# Editing a nanobody against a RelE/ParE family toxin

A site made largely of loops asks a binder to pair with exposed backbone, small polar side chains and charges, all of which water already satisfies, while also covering the hydrophobic residues among them. Such a site lies on this target, a bacterial RelE/ParE family toxin from a type II toxin-antitoxin system.

Target sequence: MENLRLTKQALGQLKKLNKSDKNTAKNIKSVLLSLNSGNITGEVLQGYSSFFKIRIGKFRLIHTTIDGILIVAIIEKRETVYKTFKHLVKNSDFLNL

Starting nanobody: QVQLQESGGGSVQAGGSLKLSCAASGRAFYLYTIGWFRQAPGQDREFVATITNDGRTNYADSVKGRFTISRDNAKNTGYLQMNSLKPEDTAVYYCAAGLFNLSEDPEDYQYWGQGTQVTVSS

Computed backbone of the complex, before any changes:
Amino acid sequence: MENLRLTKQALGQLKKLNKSDKNTAKNIKSVLLSLNSGNITGEVLQGYSSFFKIRIGKFRLIHTTIDGILIVAIIEKRETVYKTFKHLVKNSDFLNL
Amino acid sequence: QVQLQESGGGSVQAGGSLKLSCAASGRAFYLYTIGWFRQAPGQDREFVATITNDGRTNYADSVKGRFTISRDNAKNTGYLQMNSLKPEDTAVYYCAAGLFNLSEDPEDYQYWGQGTQVTVSS
């Protein structure tokens, strides 16, 4: 947990899910623990070799590592995750923590 | 927020060489794909070369075998070695950075330098 951070977008999504879909939020938190411990790794994101994707039910989690810190870049529904990610990486510096 | 600044441009005779540099400031340069584009007066911006964060490259057909793209992540700098220069290589050369790999499309690059002039005389 000390070496894992969420972006503003990712944290906002998790907070929303804690209110609207607690089972999915619990599953995402379990994935965060497994990522932080090194027990799991995402698949390389197609077209973005600095990023990795994990499937969590209907959701996708995209992560990267900056200076030894694991960054959860986006948590988003499967249907919109690529569109949201493409938008954020082109139009803003969303990796600011 | 990445800022890019090109250097190394100038005038050279046909058959000569130049090496362009793209100095980056800002966070996490090593995550970015670096691209070089060029624009001659009255022309659209044209793809030249690109290199991913892990060293994979792609070149425009017009420069293959003559130009070599490289990078030094420790120095936050990208490079374009241009050999066997021709008058048609005359243009303003732009360095660009984006997170999408190996793209020839300028729209896939979020950050751009101000450009450096390269002039190749007959």

Residues are numbered sequentially along each chain, not by an antibody scheme; CDR1, CDR2 and CDR3 are the nanobody's binding loops. All structures and outcomes here are model predictions, untested by experiment. Each variant is made from the running best, initially the starting nanobody, and compared with it.

## Tyrosine 30 to phenylalanine

Changing tyrosine 30 to phenylalanine in CDR1 is predicted to weaken binding. The edit removes the hydroxyl that hydrogen-bonds to the backbone of target Asp67. That loss is a plausible cause, but the variant cannot be placed reliably on the target.

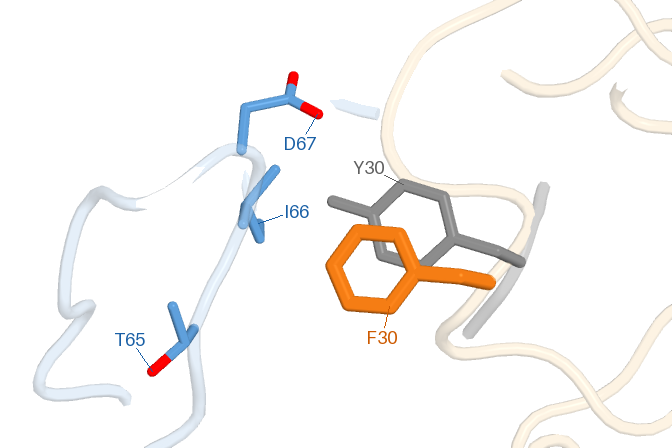
Tyrosine 30 to phenylalanine near target Ile66 and Asp67, with the old side chain gray, the new one orange and target residues blue. Only one of the repeated predictions is pictured each time, with dashes for its possible hydrogen bonds; the text counts only contacts that most of the models share.

## Leucine 31 to serine and leucine 99 to isoleucine

With leucine 31 to serine in CDR1 and leucine 99 to isoleucine in CDR3, predicted affinity decreases. Binder Leu31 rests against target Ser50 and Ile66, and binder Leu99 against target Tyr48, Phe51 and Val89. Either edit could disturb this packing, and the new complex is too uncertain to show how.

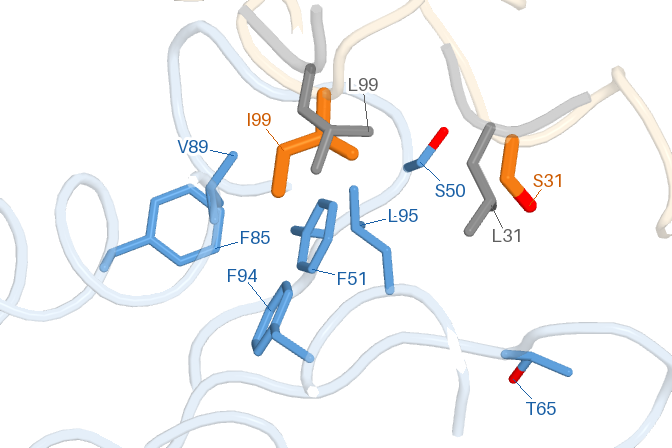
Leucine 31 to serine and leucine 99 to isoleucine, with target Ser50, Phe51 and Val89.

## Leucine 31 to threonine

Leucine 31 to threonine alone reduces predicted binding. No dependable arrangement emerges, but the shorter, more polar threonine probably covers target Ile66 less well. The starting nanobody remains the running best.

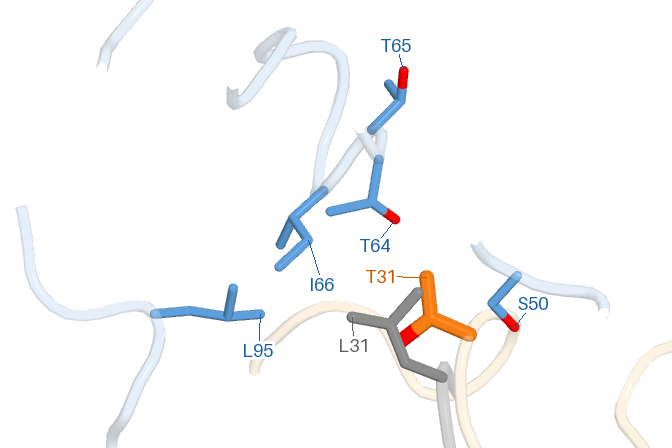
Leucine 31 to threonine beside target Ser50, Thr64 and Ile66.

## Tyrosine 30 to proline and glutamine 110 to arginine

Combining tyrosine 30 to proline with glutamine 110 to arginine in CDR3 greatly increases predicted affinity. Where Gln110 simply lies against target Lys90, Arg110 hydrogen-bonds to the target backbone at Lys90 and Ser92, contacts Asn91 and Ser92, and forms a salt bridge with Asp93. Binder Tyr111 also gains a hydrogen bond to that aspartate.

Pro30 gives up the bond to target Asp67 and makes no lasting contact. Arginine, with its positive charge and several hydrogen-bond donors, is thus the likelier contributor, although the edits are not separated. Both are carried forward.

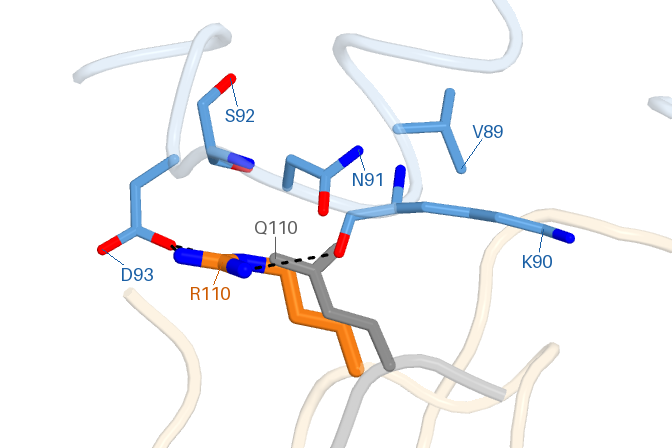
Glutamine 110 to arginine alongside target residues Val89 through Asp93.

## Asparagine 101 to aspartate

Asparagine 101 to aspartate in CDR3 is predicted to strengthen binding, and is kept. Asp101 retains the backbone pairing with target Gly47 and the hydrogen bonds to the backbone and side chain of target Ser49. It loses a bond to the target's Tyr48 backbone but fits more closely against Ser49. A charged carboxylate may accept hydrogen bonds from this loop better than an amide does.

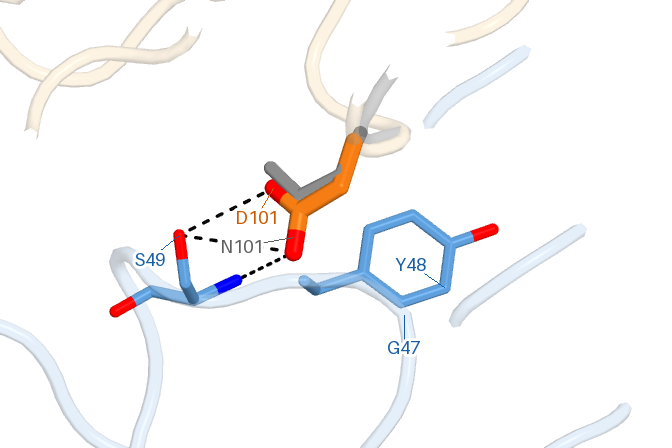
Asparagine 101 to aspartate against target Gly47, Tyr48 and Ser49.

## Threonine 33 to serine

With threonine 33 to serine in CDR1, predicted binding is improved, and the edit joins the running best. Neither residue contacts the target consistently, so the contacts do not explain the gain.

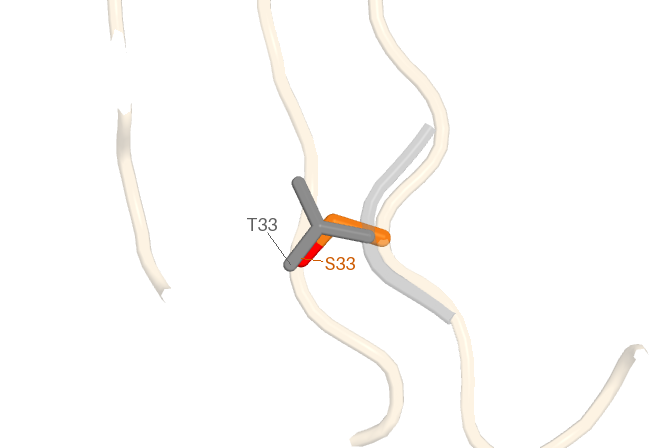
Threonine 33 to serine, with no target residue near enough to draw.

## Leucine 99 to valine and glutamate 107 to tryptophan

Leucine 99 to valine together with glutamate 107 to tryptophan, both in CDR3, sharply decreases predicted affinity. Val99 still meets target Tyr48, Phe51 and Val89, and Trp107, like the glutamate, only grazes target Lys90. These contacts leave the loss unexplained; looser packing by valine or an altered loop shape might contribute.

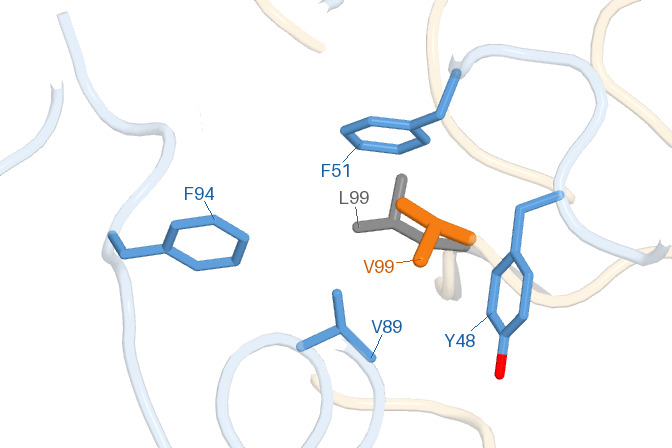
Leucine 99 to valine among target Tyr48, Phe51, Val89 and Phe94.

## Asparagine 53 to serine and phenylalanine 100 to lysine

On changing asparagine 53 to serine in CDR2 and phenylalanine 100 to lysine in CDR3, predicted affinity increases. Ser53 loses the hydrogen bond to target Ser50. Lys100 keeps the phenylalanine's contact with target Tyr48 but not with Gly47, and binder Leu99 no longer reaches that tyrosine. These losses do not account for the gain, and neither edit can be credited alone. Both are carried forward.

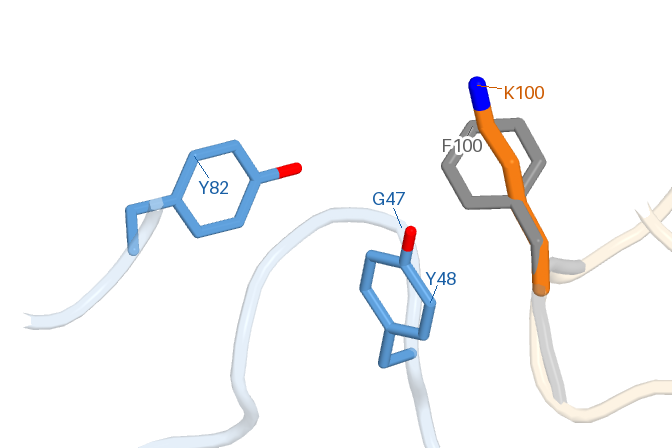
Phenylalanine 100 to lysine near target Gly47, Tyr48 and Tyr82.

## Alanine 28 to valine

Alanine 28 to valine in CDR1 leaves predicted binding essentially unchanged. Ala28 only brushes target Ile66, whereas Val28 reaches target Leu97 and binder Pro30 settles against target Ile66. The added hydrophobic contact apparently offers little, and the edit is not kept.

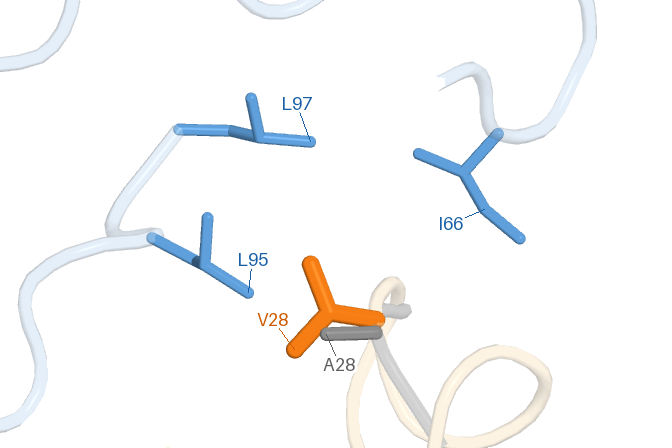
Alanine 28 to valine near target Ile66, Leu95 and Leu97.

## Aspartate 108 to glutamate

After aspartate 108 to glutamate in CDR3, predicted affinity is about the same. The longer side chain preserves the salt bridge with target Lys90 and adds packing against it, suggesting that the flexible lysine accommodates either length. Asp108 stays.

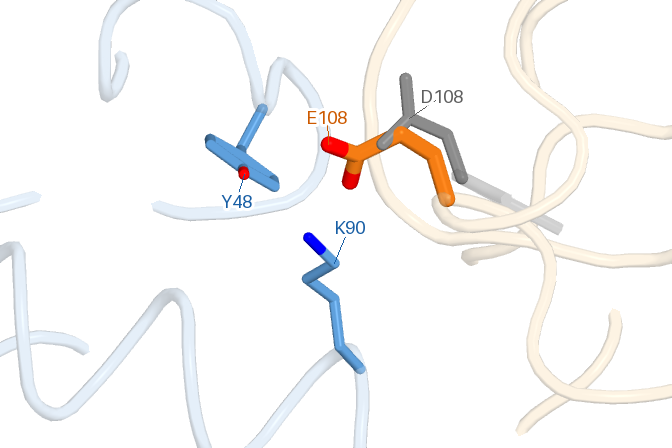
Aspartate 108 to glutamate with target Tyr48 and Lys90.

## Aspartate 108 to asparagine

Aspartate 108 to asparagine also leaves predicted binding roughly unchanged, and is not adopted. The neutral amide loses the salt bridge to target Lys90 and finds no steady partner. That bridge may do little more than repay the cost of drawing its charges away from water.

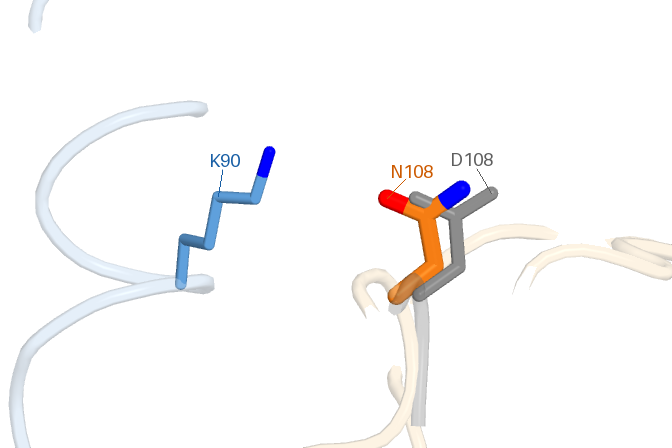
Aspartate 108 to asparagine near target Lys90.

## Leucine 99 to proline

Leucine 99 to proline is predicted to weaken binding greatly. Pro99 keeps contact with target Val89 but exchanges Phe51 for Tyr48, while binder Arg110 loses contact with target Asn91. Proline lacks leucine's reach and constrains the backbone, so it may both underfill the hydrophobic patch and distort CDR3.

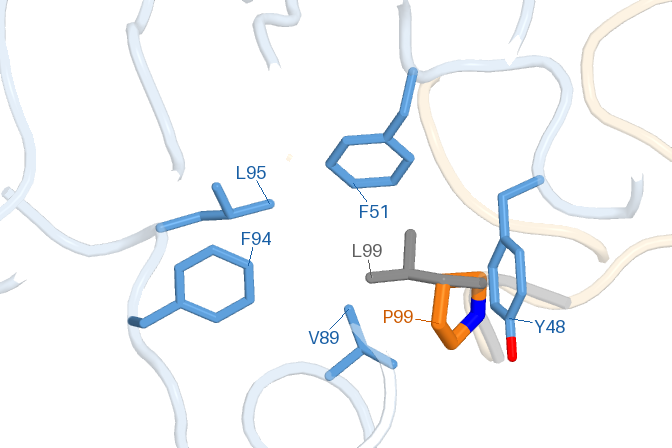
Leucine 99 to proline among target Tyr48, Phe51 and Val89.

## Arginine 110 to phenylalanine

With arginine 110 to phenylalanine, predicted binding is much reduced. The ring lies against target Val89 and Lys90 but cannot reproduce the backbone hydrogen bonds or the salt bridge with target Asp93. Binder Tyr111 also loses its bond to that aspartate. This single edit supports the inference that the arginine's polar network matters.

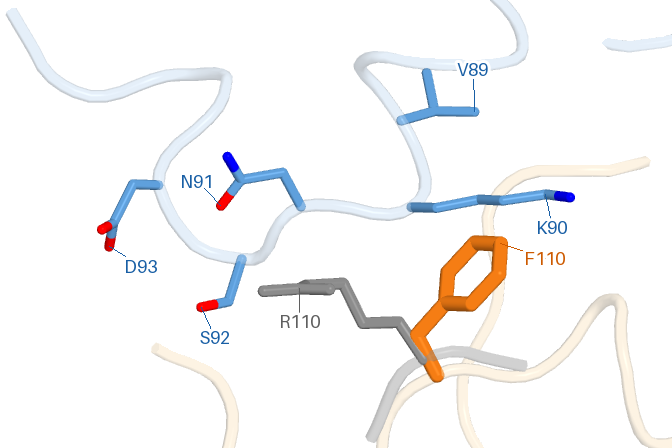
Arginine 110 to phenylalanine alongside target residues Val89 through Asp93.

## Aspartate 101 to phenylalanine

Aspartate 101 to phenylalanine causes a large decrease in predicted affinity. Backbone pairing with target Gly47 survives, but the hydrogen bonds to target Ser49 disappear, along with this residue's packing against Gly47 and Tyr48. A bulky ring with no conventional acceptor seems poorly suited to this loop.

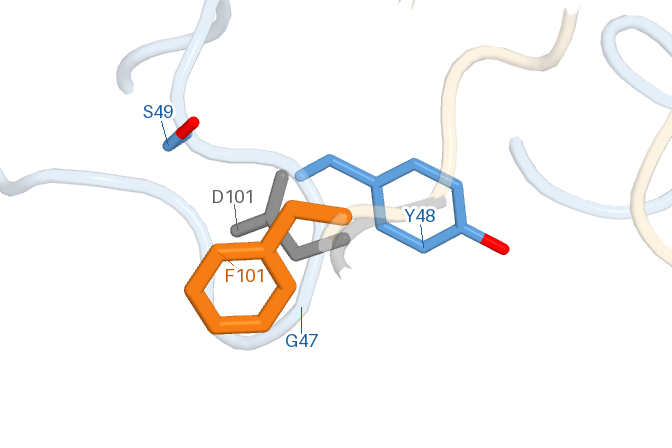
Aspartate 101 to phenylalanine against target Gly47, Tyr48 and Ser49.

## Leucine 99 to valine and arginine 110 to aspartate

Pairing leucine 99 to valine with arginine 110 to aspartate reduces predicted binding. Val99 touches target Tyr48 as well as Phe51 and Val89. Asp110 trades the arginine's network for a salt bridge with target Lys90, and binder Tyr111 loses its bond to target Asp93. The new bridge may partly compensate, which would fit a smaller loss than with Phe110, but the valine edit clouds that comparison.

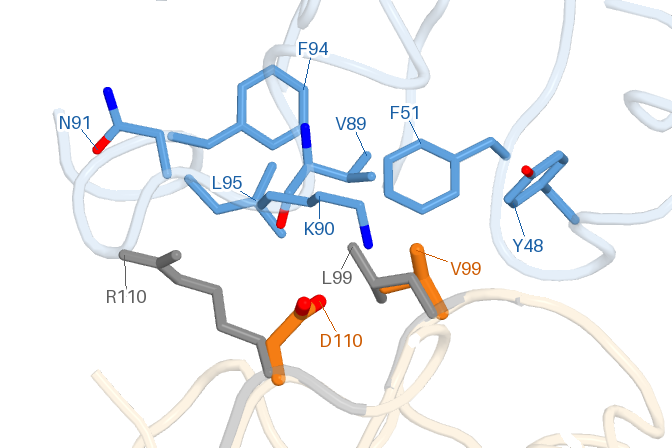
Leucine 99 to valine and arginine 110 to aspartate, with target Tyr48, Phe51, Val89 and Lys90.

## Aspartate 101 to leucine

Aspartate 101 to leucine is predicted to weaken binding severely. Leucine branches much as aspartate does and preserves both the backbone pairing and the packing along target Gly47 to Ser49, yet it cannot make the side-chain hydrogen bonds to Ser49. Binder Leu31 and Arg110 also lose bonds to target Ser50 and Ser92, respectively. Shape alone appears insufficient here.

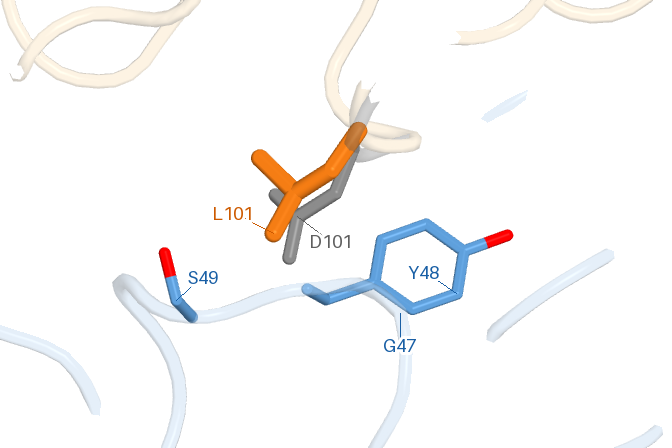
Aspartate 101 to leucine against target Gly47, Tyr48 and Ser49.

## Leucine 31 to threonine and tyrosine 111 to arginine

With leucine 31 to threonine and, in CDR3, tyrosine 111 to arginine, predicted affinity decreases steeply. Thr31 keeps its backbone hydrogen bond to target Ser50 but loses the packing against Ser50, Thr64 and Ile66. Arg111 replaces a hydrogen bond to target Asp93 with a salt bridge. The lost packing agrees with the earlier Thr31 variant, though Arg111 may share responsibility.

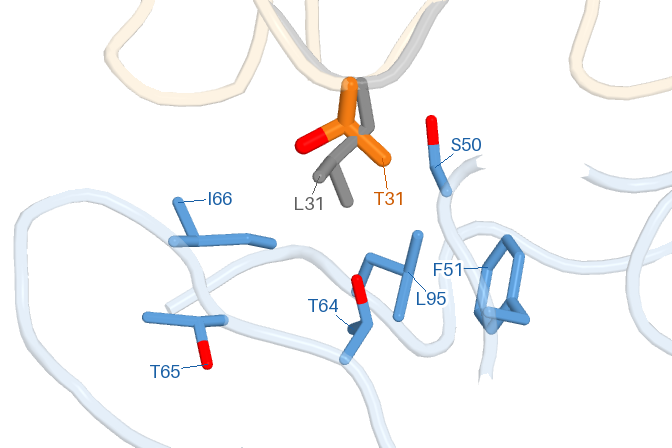
Leucine 31 to threonine near target Ser50, Thr64 and Ile66.

## What this target wants from a binder

The best design overall carries Pro30, Ser33, Ser53, Lys100, Asp101 and Arg110. Its predicted binding is greatly improved over the start, and its interface is modelled with confidence.

Final nanobody: QVQLQESGGGSVQAGGSLKLSCAASGRAFPLYSIGWFRQAPGQDREFVATITSDGRTNYADSVKGRFTISRDNAKNTGYLQMNSLKPEDTAVYYCAAGLKDLSEDPEDYRYWGQGTQVTVSS

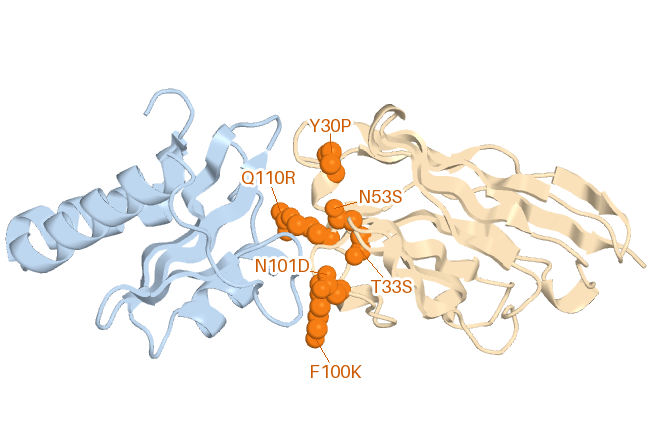
The final complex, with the target pale blue, the binder pale orange and side chains that differ from the start as orange spheres.

The predictions favor polar side chains that engage the target's loop backbones: a compact acceptor, Asp101, at target Gly47 to Ser49, and a long, positive donor, Arg110, at target Lys90 to Asp93, supported by binder Tyr111. They also favor leucine's hydrophobic reach at binder position 31, against target Thr64 and Ile66, and at position 99, against target Phe51 and Val89. Binder Ser33 and the Ser53 and Lys100 pair are preferred for reasons the contacts do not reveal.

Extra bulk at binder position 28 and the charge at 108 appear to matter little. The edits to avoid, according to the predictions, are hydrophobic replacements at 101 or 110, short polar residues at 31, and proline at 99. Isoleucine or valine at 99 and aspartate at 110 also look unfavorable, although each is seen only alongside another edit.